The target is a tetratricopeptide repeat group 5 domain-containing protein from Alphaproteobacteria, possibly a single domain of it. Its site is mostly helical and mixes nonpolar side chains with polar and charged ones.

Target sequence: MVEPRSADEGVLATLSRAKALIESHDFDSAVQVYFQLLKTELSGPLRGEVLTNLGAALCLLGRSETGPLAQARLDQAHHLLVSALPFRSRIQAPAAWATTRANLAMVHLARYQAGGDRDELLSGHLALDGIEQALSHTGETALRDWATAIRDQLIDLRERRRERR

Starting binder, a 122-residue nanobody: QVQLQESGGGLVQAGGSLRLSCAASGNISGIFTVGWYRQAPGKEREFVASITSRGSTNYADSVKGRFTISRDNAKNTVYLQMNSLKPEDTAVYYCAVAAAFFSDKGRHAPYWGQGTQVTVSS

Numbering is sequential along each chain, rather than by an antibody scheme. All structures and outcomes here are computed, and none has been checked by experiment. Each variant changes binder residues in the baseline, the best design so far, and is compared with it.

## Variant 1

Does S53D/S103K/R107K improve, impair or maintain binding?

It is predicted to impair it. In the baseline, binder S103 in CDR3 hydrogen-bonds to target R88 and makes a backbone hydrogen bond with target N53. Binder S53 only grazes the target, and R107 has no stable partner. The variant cannot be placed reliably. Lysine at 103 may be repelled by target R88, but that change is not isolated.

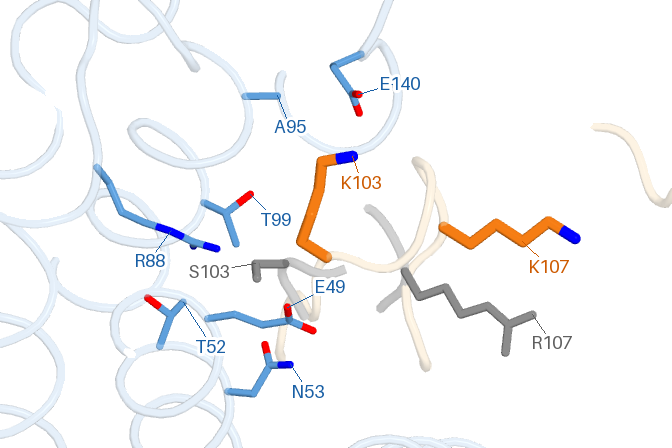
S103K and R107K, with old side chains gray, new ones orange, and target residues including E49, N53 and R88 blue. Only one of the repeated predictions is pictured each time, with dashes for its possible hydrogen bonds; the description keeps to bonds found in a majority of the models.

## Variant 2

What is the predicted effect of A100I/F101Y/S103R on binding?

Negative. Baseline A100 lightly contacts target A56, N103 and W146, while binder F101 rests against target A142, L143 and W146. The variant has no dependable pose. All three CDR3 side chains grow, so crowding is plausible, as is repulsion between the new arginine and target R88.

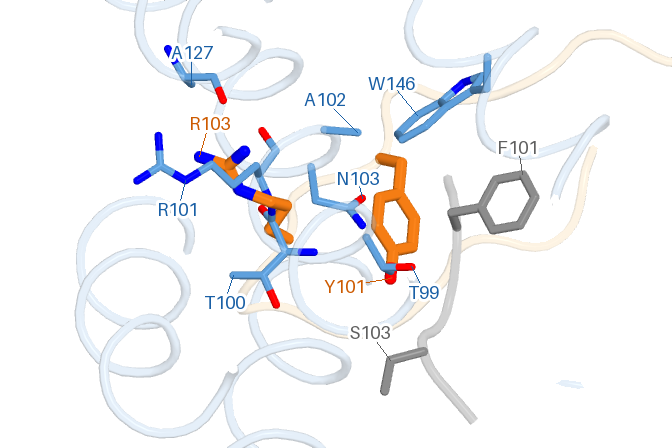
F101Y and S103R, laid onto the earlier design's pose, with target residues including T99, N103 and W146.

## Variant 3

Is S53T likely to strengthen binding?

No, the prediction is neutral. This CDR2 serine skims target A149 and Q153, and threonine skims A149 and D152. An extra methyl group seems to matter little at so marginal a contact.

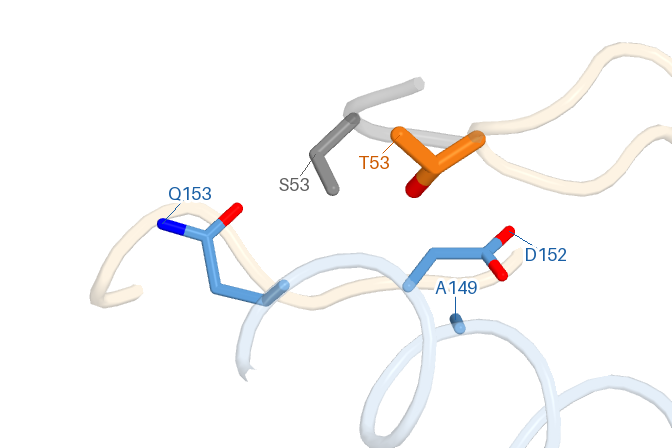
S53T with target A149, D152 and Q153.

## Variant 4

Does I28M/I31T gain or lose affinity compared with the baseline?

Neither; predicted affinity is conserved. Binder position 28 in CDR1 has no lasting contact with either side chain. Position 31 trades a faint contact with target R63 for one with Q153, suggesting that neither isoleucine contributes much.

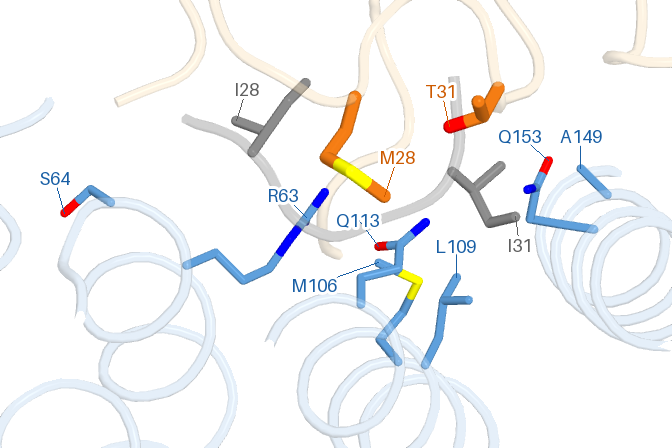
I31T and I28M with target residues including R63, S64 and Q153.

## Variant 5

Where does I28T/F101P land relative to the baseline?

On par, as modelled. Binder position 28 stays disengaged. Proline at 101 loses target A142, but keeps L143, W146 and the backbone hydrogen bond to target N103, which it now also lies against. Elsewhere, binder H108 picks up target A142, and binder A109 gains a backbone hydrogen bond with target H25. These gains may offset the lost aromatic ring.

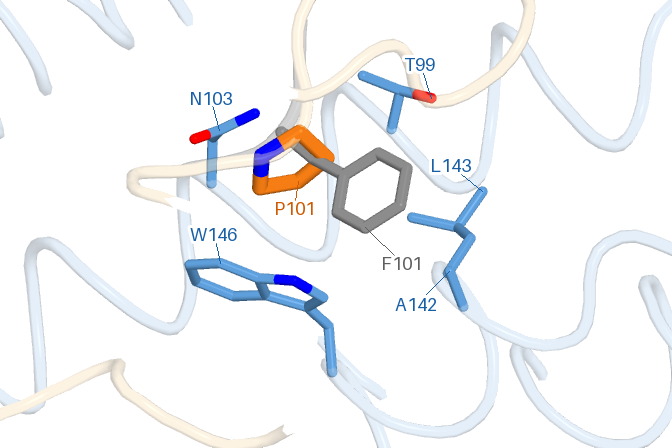
F101P with target T99, N103, A142, L143 and W146.

## Variant 6

If N58W/F101L were built, would it beat the baseline?

Probably not; it is predicted to fall short. Binder N58 originally just brushes target D145, and the variant finds no reliable placement. Leucine may fit target A142, L143 and W146 less well than phenylalanine, or the bulky tryptophan may interfere; the two cannot be separated.

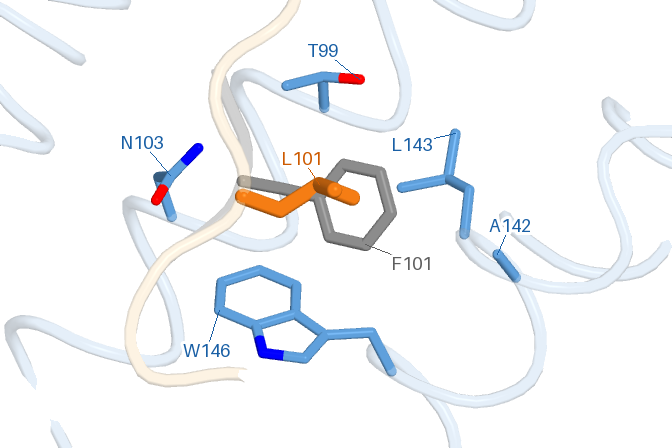
F101L with target T99, N103, A142, L143 and W146.

## Variant 7

Should I28L/N58D/F102I improve, impair or maintain binding?

It is expected to impair it. Baseline F102 nestles among target I22, F27, N53, A56 and A57, whereas the variant's pose is uncertain. Isoleucine branches close to the backbone and may suit this patch poorly. Aspartate at binder position 58 could also repel target D145, while position 28 has no contact to lose. Neither explanation is tested alone.

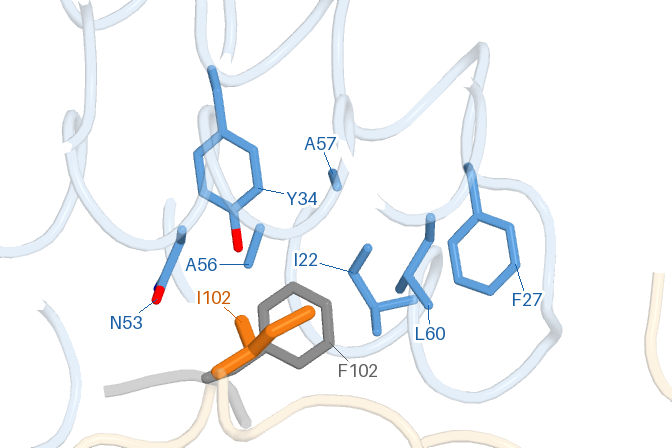
F102I with target residues including I22, F27, N53, A56 and A57.

## Variant 8

How does T33L/S53T/A109F affect predicted binding?

Positively, and all three changes enter the baseline. Binder T33 in CDR1 scarcely reaches target A149, but leucine settles against D145 and W146. Binder T53 and F109 make no persistent contacts. A longer nonpolar side chain meeting the target's tryptophan is the likeliest explanation, especially as S53T alone is neutral, though A109F may contribute.

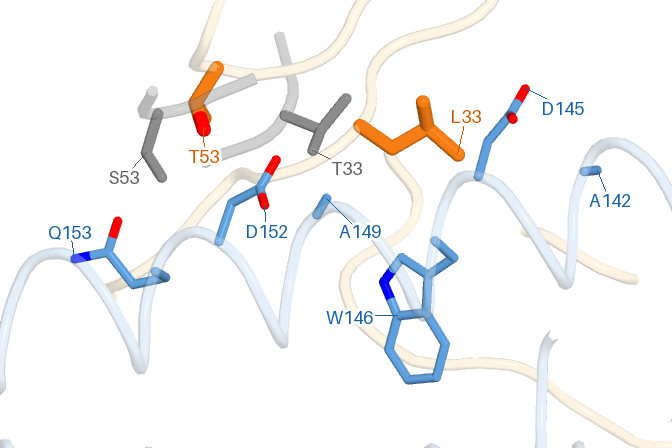
T33L and S53T with target residues including D145, W146 and A149.

## Variant 9

Is F101V likely to strengthen binding?

No, it is predicted to weaken it. Valine retains target L143, W146 and the backbone hydrogen bond to N103, and exchanges A142 for T99. Binder L33 and F109 even gain contacts with target A149 and W146, respectively. The contacts do not explain the decline, since the proline variant also loses the aromatic ring and target A142 yet holds level.

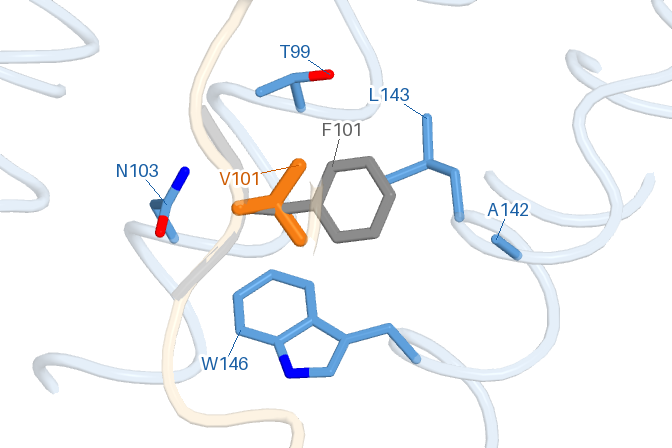
F101V with target T99, N103, A142, L143 and W146.

## Variant 10

Does F102M gain or lose affinity against the baseline?

Neither; computed affinity holds. Methionine keeps target I22, N53 and A56 while giving up A57 and L60. Its flexible nonpolar chain apparently adapts well enough to replace the ring, but the baseline keeps F102.

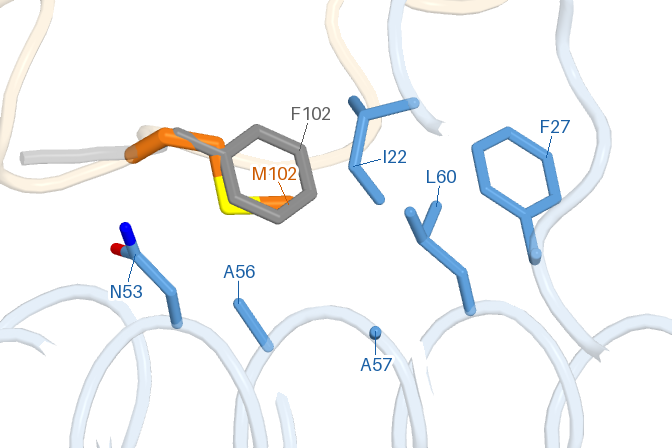
F102M with target I22, F27, N53, A56, A57 and L60.

## Variant 11

Where does A98I land relative to the baseline?

Level with it, by prediction. Both residues lie against target W146 and make a backbone hydrogen bond to it. That bond needs no particular side chain, and the added bulk finds no new partner.

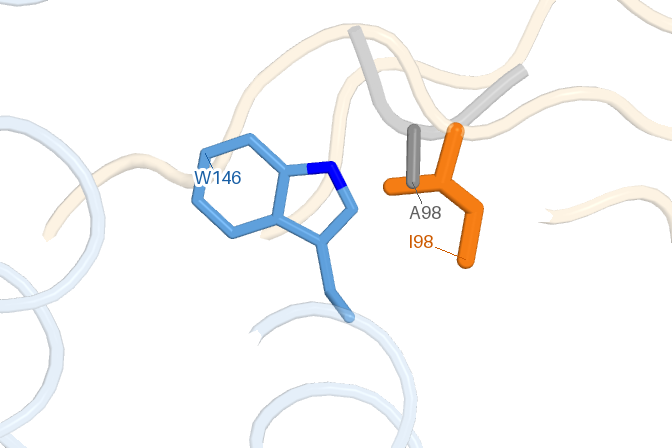
A98I with target W146.

## Variant 12

Assuming R107N were built, would it outdo the baseline?

Probably not; they are predicted to be even. Binder R107 forms a salt bridge with target E23 in this baseline. Asparagine loses the charge pairing but still touches E23, and hydrogen-bonds to the backbone of target K19. Binder D104 also loses its salt bridge to target K19, and binder S103 its contact with target E49. These interactions appear dispensable, or the new bond compensates.

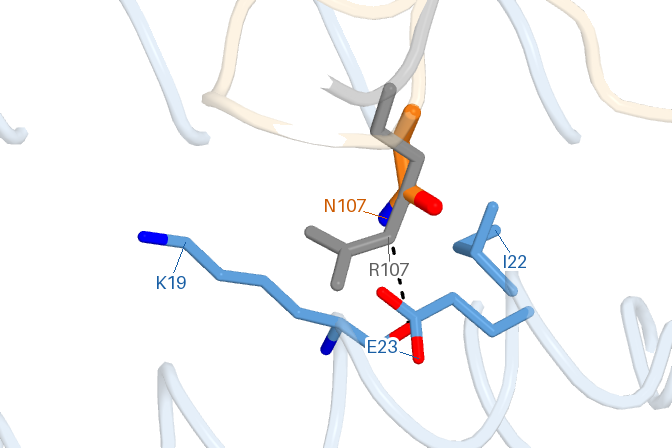
R107N with target K19, I22 and E23.

## Variant 13

Does T52H/S103K improve, impair or maintain binding?

It is predicted to impair it severely. Baseline T52 sits against target A149, while binder S103 touches target E49 and bonds with N53 and R88. No trustworthy pose emerges for the variant. Every variant with a long, positive residue at 103 has now fared worse, consistent with crowding or repulsion near target R88. Each carries other changes, however, and here histidine may itself be too large.

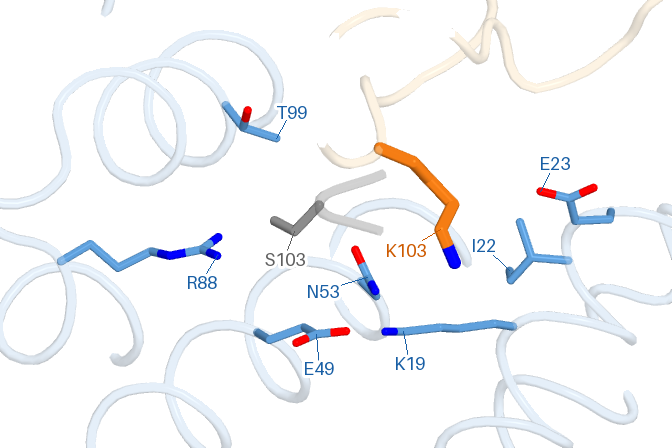
S103K with target residues including E49, N53 and R88.

## Variant 14

What is the modelled effect of G106R on binding?

Positive, so it joins the baseline. Glycine has no regular partner, whereas arginine just reaches target E140 and A142. Binder F32, L33 and T52 gain contacts with target I150, A149 and D152, respectively. Meanwhile, binder A98 and P110 lose backbone hydrogen bonds to target W146 and H25, and binder S103 leaves target E49. The benefit belongs to this one change, but may reflect either attraction to the acidic E140 or a resettling of the loop once its flexible glycine is gone.

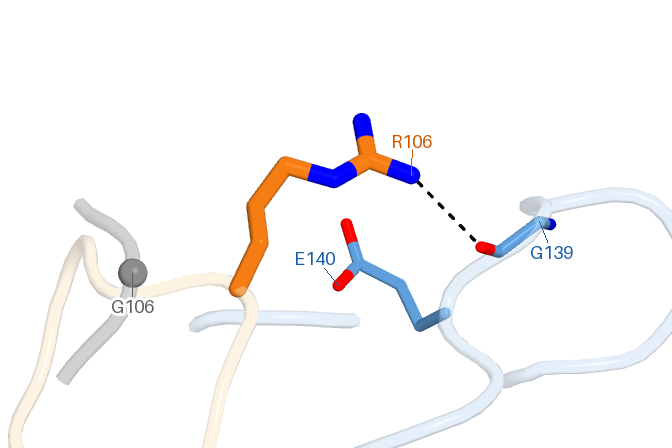
G106R, with the old binder laid onto the new pose, and target G139 and E140.

## Variant 15

Is S56N/H108Q likely to strengthen binding?

Yes, according to the prediction, and both changes are kept. Binder N56 preserves serine's hydrogen bond to target D152. Binder Q108, like histidine, bonds to the backbone of target A142 and touches W146, although it no longer packs against A142. Binder A98 regains its backbone bond to target W146. The amides may offer better hydrogen-bond geometry, but neither change can be credited alone.

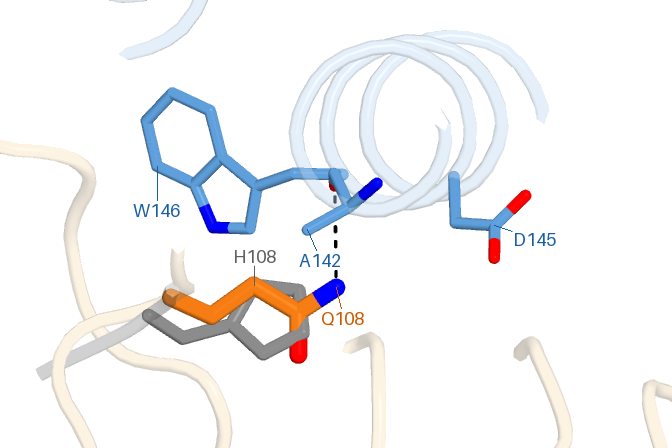
H108Q with target A142, D145 and W146.

## What the target favors

The best design carries T33L/S53T/S56N/G106R/H108Q/A109F. It is predicted to bind far better than the start, with a confidently modelled interface.

Final sequence: QVQLQESGGGLVQAGGSLRLSCAASGNISGIFLVGWYRQAPGKEREFVASITTRGNTNYADSVKGRFTISRDNAKNTVYLQMNSLKPEDTAVYYCAVAAAFFSDKRRQFPYWGQGTQVTVSS

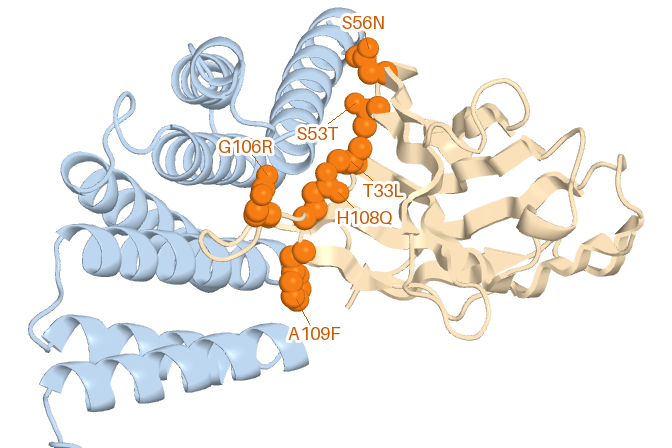
The whole final complex, with the target pale blue, the binder pale orange, and side chains that differ from the start as orange spheres.

The predictions favor covering two largely nonpolar patches. Around target W146, binder F32, L33 and F101 supply aromatic or aliphatic surface, joined by Q108. At target I22, A56 and L60, binder F102 does the same, with methionine a tolerated substitute. Binder F109 ends up extending this coverage to target H25 and F27.

Around these patches, the favored design uses neutral hydrogen-bonding residues: binder T52 and N56 at target D152, binder S103 at target R88, and binder Q108 at the backbone of target A142. The CDR3 backbone bonds to target N53, R63, N103 and W146. Positive side chains suit the acidic residues, with binder R106 pairing with target E140, binder R54 with target E159, and binder K105 and R107 with target E23, although the charge at 107 is replaceable.

The predictions argue against valine at binder position 101 and, less directly, lysine or arginine at 103. Tyrosine or leucine at 101, isoleucine at 102 and histidine at 52 also warrant caution, though each appears only alongside other changes.